Scientist: How does a nanobody grip a surface where greasy side chains lie among polar ones, spread over helix, strand and loop? Burying the greasy ones pays, but any polar group covered along with them needs a partner to replace water. That is the problem posed by this DUF2922 domain-containing protein from Bacillales.

The target sequence is: MAKTLELNFMTETGKVSRLAIDNPKEPIDQAVVKQSMEQIIASNAFHSPNGNYTAVESARVIERNVTDYEIV

The starting nanobody is: QVKLQESGGGLVQPGESLTLSCAVSVRDLSINILGWYRQAPGKQREMVASILSNGLKVYLDSVKGRFTVSRDNTKNTVKLQMNSLKPEDTAIYYCNANLPKSYGYENYWGQGTQVTVSS

This is the structural model for those sequences.
């Protein structure tokens, strides 16, 4: 139901840093995701405790599904 | 000339909400990224929430679902709605504009506004 698109980046220290997009517009356009991640890297605007972002690492969609059971 | 001015910071208790606002003085520039950063004592500045030029909103994973960034183009402002605040959110919050230059991009910062969440 609710979906999160996680964007993972390599950083200057070699650690991975994660950004999140809530309720991503569907269908997920992999080319737009890649282009947006490359824009983030090229901007040199995203500073993390691990330094600037240097490369795309991965992207994943997380979907949480809940089924409620009534126990009477 | 790019000028950013934050407002809305303050002292709150855990679980409370705050709305930060940033007035952006330049309306006709091609802004690449507009957003919010924070810096806690003894830590490096980190991105909290940003709006990309294609309208996509990105968040630091630890604030996802609690914070919402928005942009009002008619008032030339960017806002950060902060809900369910935690002591770990205590920091100086900075408005940021990323603008294109001849080679790459340049960041412009506001003066910062203090957000303190009591423990």

Colleague: All structures and binding effects here are computed predictions, not laboratory measurements. Numbering runs sequentially along each chain, with no antibody scheme. Initially, the binder's CDR2 lies against target I21, S36, Q39 and I40, its CDR3 meets target A42 through A45, and its CDR1 and framework help cover target F46. Each step changes the current lead, beginning with this design.

Scientist: Binder S53, in CDR2, hydrogen bonds to target Q39. Is binding better after S53Y, or not?

Colleague: Not. It's predicted to be worse, and the model cannot place the binder with confidence. Perhaps a ring is too bulky so close to the helix. Serine stays.

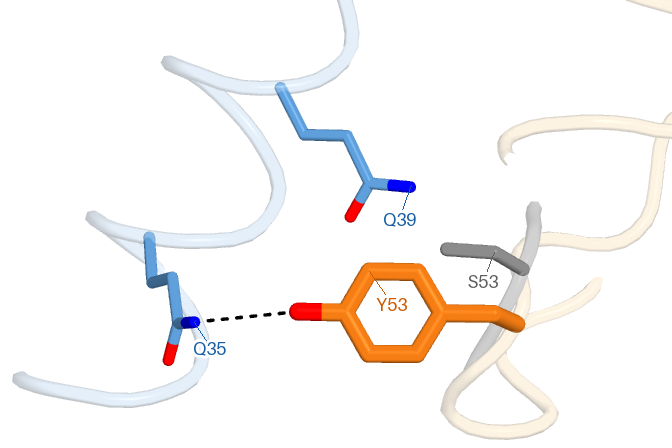
S53Y near target Q35 and Q39, with the old side chain gray, the new one orange and target residues blue. Each close-up shows one of several predicted models, with close polar atoms joined by dashes; the text counts only contacts that most of the models share.

Scientist: Binder Y59 pairs backbones with target A20, while N98 in CDR3 bonds to the backbone of target S43 and touches A45. Does Y59M/N98S reduce affinity?

Colleague: No, predicted affinity stays about level. Both new residues only graze those partners, but binder S53 and Y105 pick up bonds to target Q39 as N32 loses its own, which may compensate. Neither change is kept.

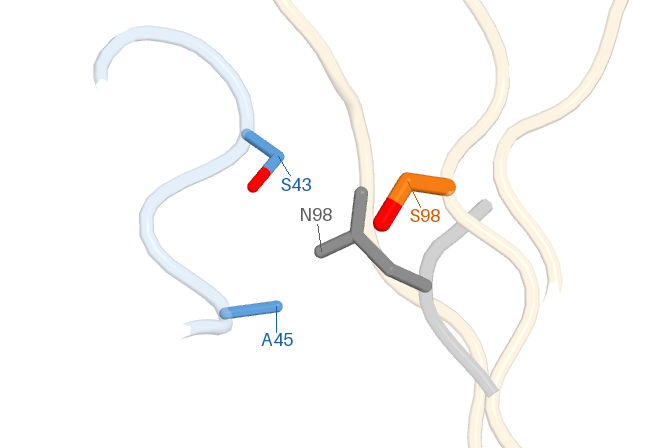
N98S beside target S43 and A45.

Scientist: Binder N32, in CDR1, bonds to target Q39, S50 rests on target F46, and L56 on target I21. Tell me whether N32G/S50F/L56G affects binding.

Colleague: It doesn't appear to, in the prediction. The glycines make little contact and F50 finds no lasting partner, but the binder shifts, bringing its I31 and I33 to target Q39. The new pose may offset the losses. The lead is unchanged.

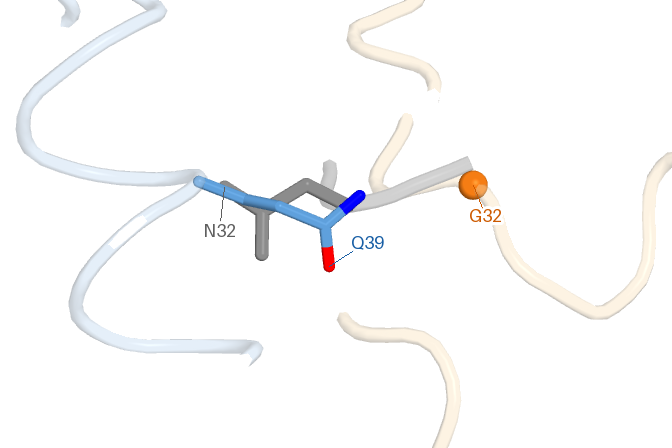
N32G near target Q39, with the old binder laid onto the new pose.

Scientist: Binder L52 in CDR2 sits against the target helix at S36, Q39 and I40. Is L52F harmful or helpful?

Colleague: Harmful, the model suggests, and no reliable pose emerges. Both side chains are greasy, so I suspect size or shape. Leucine stays.

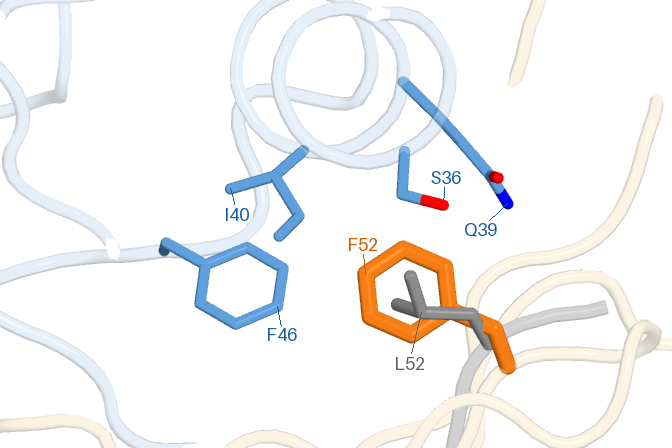
L52F overlaid on the earlier pose, among target S36, Q39, I40 and F46.

Scientist: Binder I33 in CDR1 touches target F46, and N98 still contacts target S43 and A45. Is binding better after I33E/N98M?

Colleague: No, it's predicted to be worse, with the placement uncertain. A carboxylate beside phenylalanine could be costly to bury, and methionine lacks asparagine's hydrogen-bonding amide. Either could be responsible, and both are dropped.

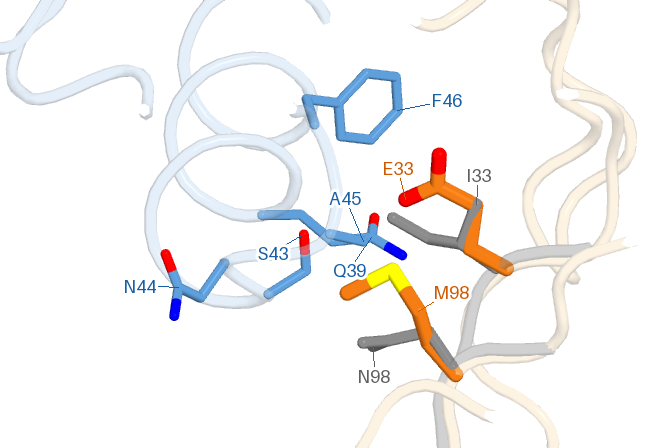
I33E/N98M overlaid on the earlier pose, near target Q39, S43, N44, A45 and F46.

Scientist: In CDR3, binder N96 just brushes target A45, and Y105 lies on target A42 and S43. Does N96D/Y105L reduce affinity?

Colleague: Yes, predicted affinity falls, and there is no dependable pose to inspect. The added charge or the lost ring might explain it, but this step cannot separate them. The starting design still leads.

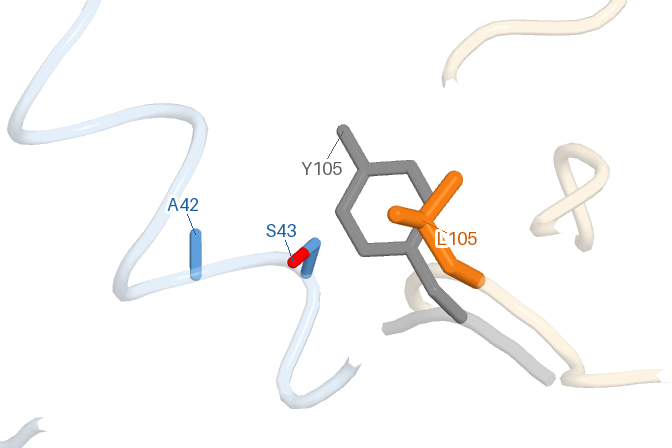
Y105L overlaid on the earlier pose, beside target A42 and S43.

Scientist: Binder L56, in CDR2, touches target I21. Tell me whether L56W affects binding.

Colleague: It seems to: predicted binding improves. Tryptophan reaches target L5, I21, P24, K25, V32, V33 and S36, and hydrogen bonds to the K25 backbone. It apparently fills a largely greasy pocket between strand, loop and helix, while its ring NH offers a polar anchor. Leucine hardly used that space, which may be why losing it earlier was tolerated. Despite some contacts lost elsewhere, this becomes the current lead.

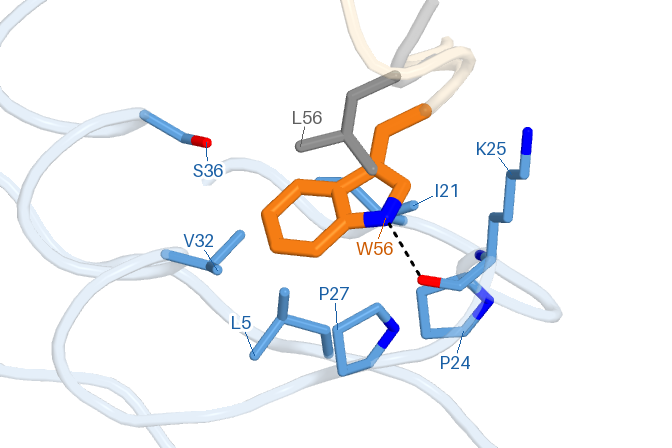
L56W among target L5, I21, P24, K25, P27, V32 and S36.

Scientist: Binder N98 now touches target S43 and bonds to its backbone. Is N98H harmful or helpful?

Colleague: Helpful, by the prediction. Histidine gives up that bond in this model but rests on both target S43 and A45. Binder I33 also reaches target A45, and V58 reaches target F46. A compact polar ring may simply cover this edge better. H98 is carried forward.

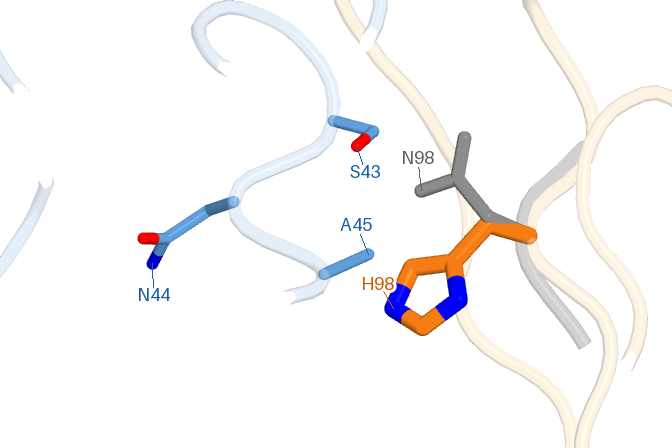
N98H beside target S43, N44 and A45.

Scientist: With binder I33 now against target A45, is binding better after I33F, or not?

Colleague: Not. The prediction is worse. Phenylalanine meets target S43 instead, so the larger ring may not fit where isoleucine sits. We keep isoleucine.

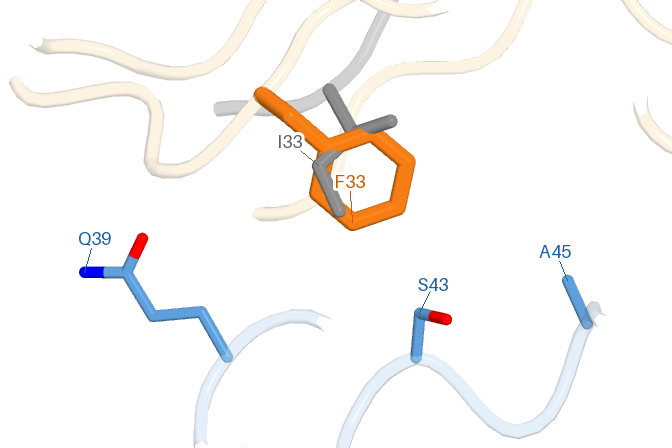
I33F near target Q39, S43 and A45.

Scientist: Binder S50 touches target F46, S53 grazes target Q39, and Y105 bonds to Q39 while covering target A42 and S43. Does S50R/S53T/Y105K reduce affinity?

Colleague: Yes, predicted affinity drops sharply. R50 bonds to target S43 and T53 to Q39, but K105 has no stable contact, and the binder loses packing on target A45 and F46. New hydrogen bonds apparently cannot repay that loss, though no single change can be blamed. All are discarded.

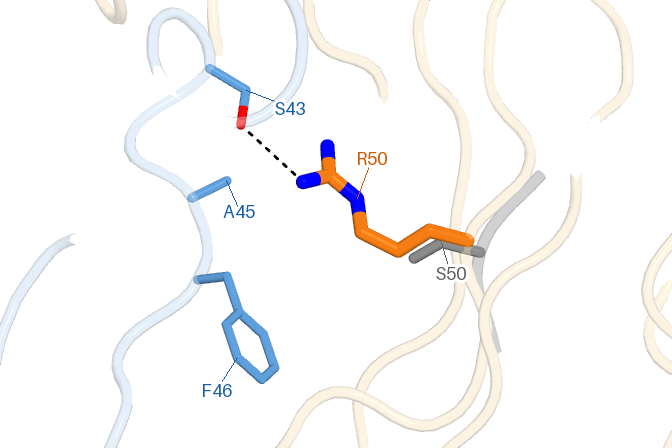
S50R near target S43, A45 and F46.

Scientist: Binder N32 now only skims target Q39, and K57 in CDR2 skims target A20, I21 and D22. Tell me whether N32P/K57Y affects binding.

Colleague: It seems to: modelled binding improves. P32 settles against target Q39, while Y57 lies on target D22 and bonds to its backbone and to N23. Proline may stiffen CDR1, and tyrosine may suit the polar rim. The pair enters the current lead with the credit shared.

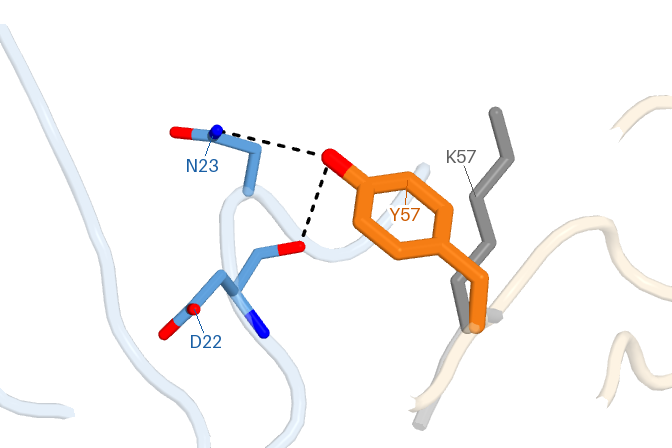
K57Y beside target D22 and N23.

Scientist: Binder I33 touches target A45, Y59 has no lasting contact, and Y105 covers target A42 and S43. Is I33L/Y59I/Y105M harmful or helpful?

Colleague: Helpful, the model indicates. L33 reaches target F46, M105 spans target Q39, A42 and S43, and I59 makes no regular contact. Binder H98 gains the S43 backbone bond, though Y57 loses some of its hold. Leucine's shape and methionine's flexibility may fit better, but neither is isolated. All three are kept.

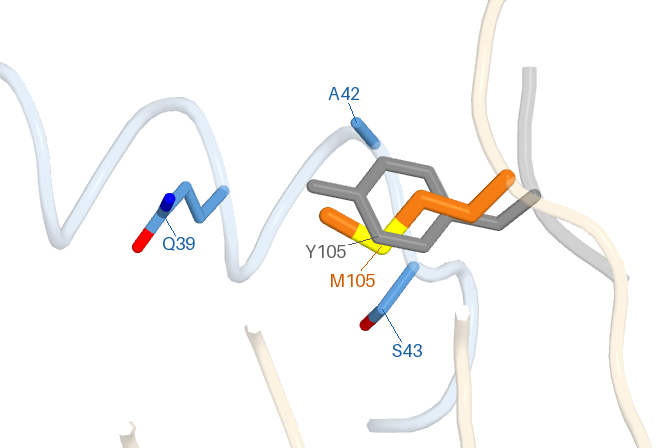
Y105M against target Q39, A42 and S43.

Scientist: Binder L33 now rests on target F46. Is binding better after L33T?

Colleague: No, it's predicted to be much worse. Threonine keeps no steady hold on the target, and binder M47 and M105 lose contacts too. It is probably too short and polar to cover that ring. Leucine stays.

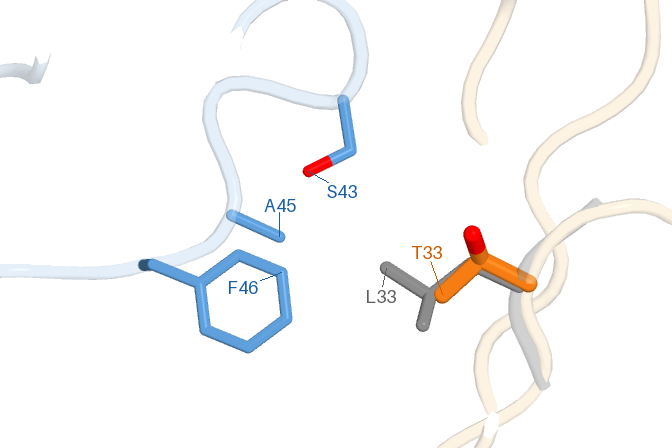
L33T near target S43, A45 and F46.

Scientist: Binder W56 fills its pocket, H98 bonds to the target S43 backbone, and M105 spans target Q39, A42 and S43. Does W56L/H98A/M105H reduce affinity?

Colleague: Yes, heavily in the prediction, and the pose becomes uncertain. Undoing two changes that each helped alone is a plausible cause, while the part played by H105 is unknown. The current lead stands.

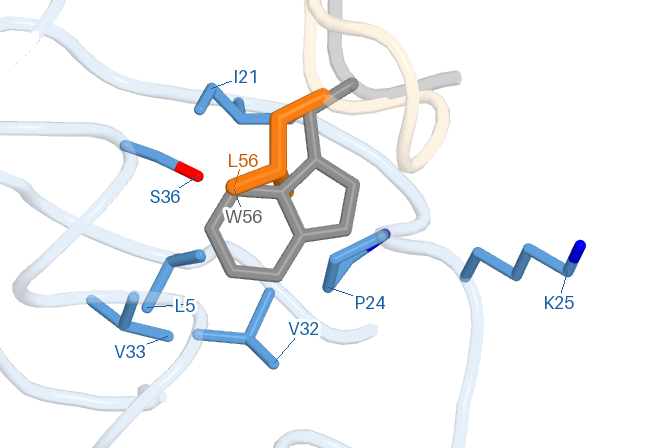
W56L among target L5, I21, P24, K25, V32, V33 and S36.

Scientist: Binder H98 both touches target S43 and bonds to its backbone. Tell me whether H98Y affects binding.

Colleague: It seems to: predicted binding weakens. Tyrosine touches target A42 and S43 and bonds to the A42 backbone, but binder L52 leaves target I40 and N54 loses its bond to target S36. The longer side chain may nudge CDR2 off the helix. Histidine stays.

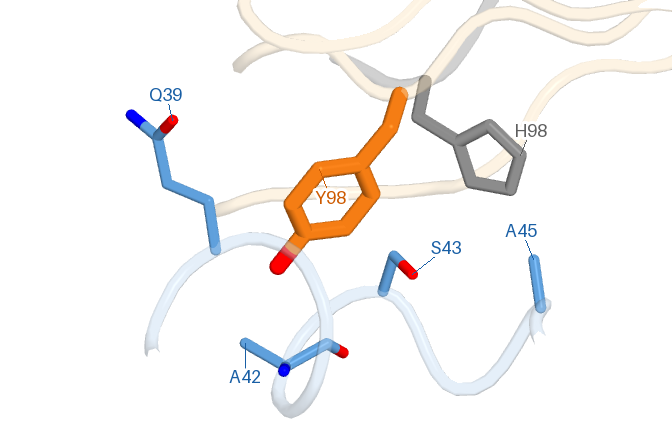
H98Y near target Q39, A42, S43 and A45.

Scientist: In the current lead, binder L52 touches target I40. Is L52F harmful or helpful in this setting?

Colleague: Very harmful, according to the model. The ring still meets I40, but binder N54 and H98 lose their bonds to target S36 and S43. As in the earlier attempt, excess bulk is a likely cause. We keep leucine.

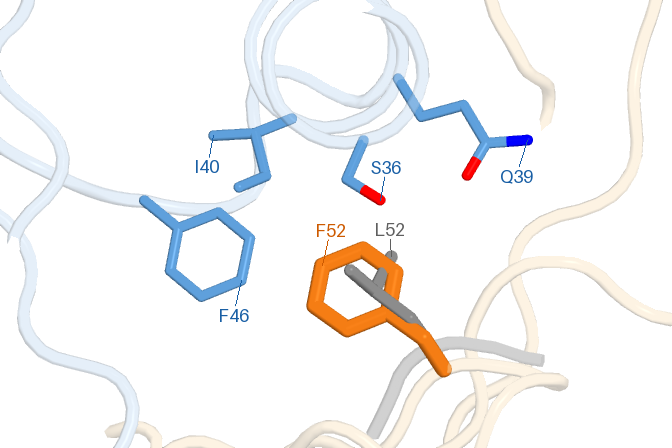
L52F among target S36, Q39, I40 and F46.

Scientist: In CDR2, binder G55 brushes target K25, and V58 lies on target L19 and F46. Is binding better after G55S/V58I, or not?

Colleague: Not. It's predicted to be far worse, with no trustworthy pose. Glycine may permit a turn that positions binder W56, or isoleucine may crowd a snug spot. Neither change is retained.

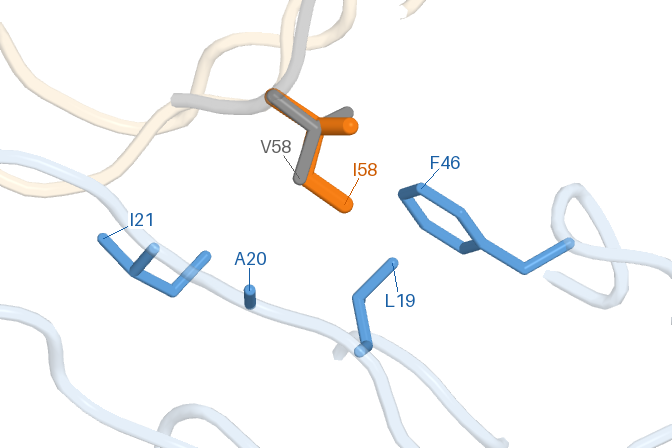
V58I overlaid on the earlier pose, near target L19, A20, I21 and F46.

Scientist: Binder G104 in CDR3 scarcely reaches target A42. Does G104V reduce affinity?

Colleague: No, predicted affinity is about the same. Valine finds no consistent partner, and binder P32 replaces M105 against target Q39. The position seems peripheral, and glycine stays.

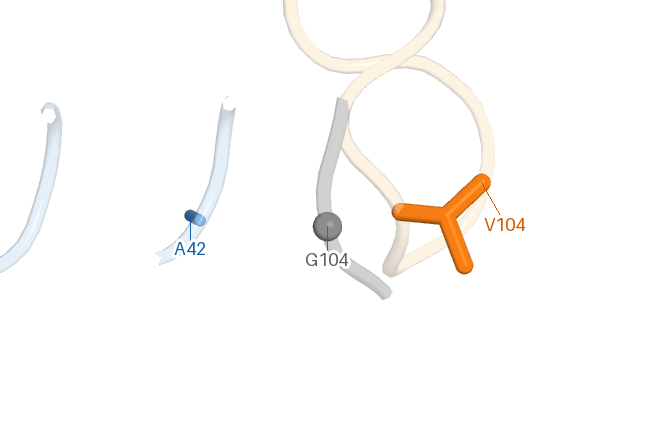
G104V near target A42.

Scientist: Binder L33 covers target F46, and G55 lies just beside target K25. Tell me whether L33F/G55R affects binding.

Colleague: It seems to: predicted binding weakens greatly, and the model cannot settle on a pose. Phenylalanine at 33 already fared poorly alone, and arginine could strain the turn or repel target K25. Both are rejected.

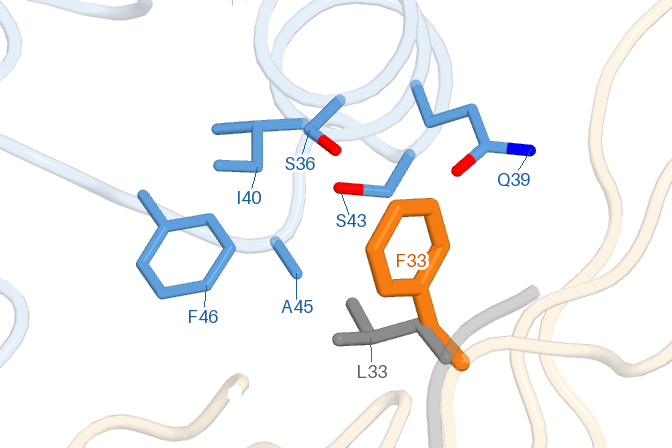
L33F overlaid on the earlier pose, near target S36, Q39, I40, S43, A45 and F46.

Scientist: Which design comes out best overall?

Colleague: The one carrying N32P/I33L/L56W/K57Y/Y59I/N98H/Y105M. It is predicted to bind far better than the start, with a confidently modelled interface.

Its sequence is: QVKLQESGGGLVQPGESLTLSCAVSVRDLSIPLLGWYRQAPGKQREMVASILSNGWYVILDSVKGRFTVSRDNTKNTVKLQMNSLKPEDTAIYYCNAHLPKSYGMENYWGQGTQVTVSS

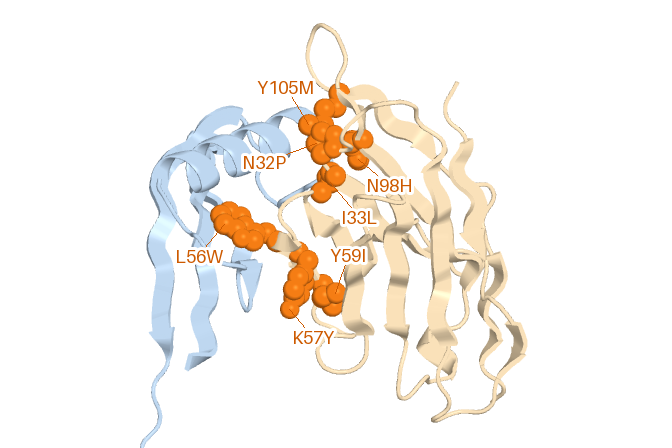
The final complex, with the target pale blue, the binder pale orange and side chains that differ from the start as orange spheres.

Scientist: So what does this target want from a binder?

Colleague: The predictions favor tryptophan at binder 56, filling the pocket lined by target L5, I21, P24, I28, V32 and V33 and bonding to the K25 backbone. Around target F46 they favor medium-sized greasy side chains, binder L33, M47 and V58, alongside the small S50. Along the helix, they favor leucine at binder 52 against target I40 and histidine at 98 against target S43, with methionine at 105 supported only in combination. Binder N54 bonds to target S36, and framework K64 forms a salt bridge with target D22.

They argue against aromatic rings at binder 33, 52 and 53, a short polar residue at 33, and tyrosine at 98. More tentatively, since those changes come in groups, they favor keeping glycine at 55 and avoiding new charges near target F46. Bulk is predicted to pay where a pocket can receive it, while elsewhere a close fit matters more.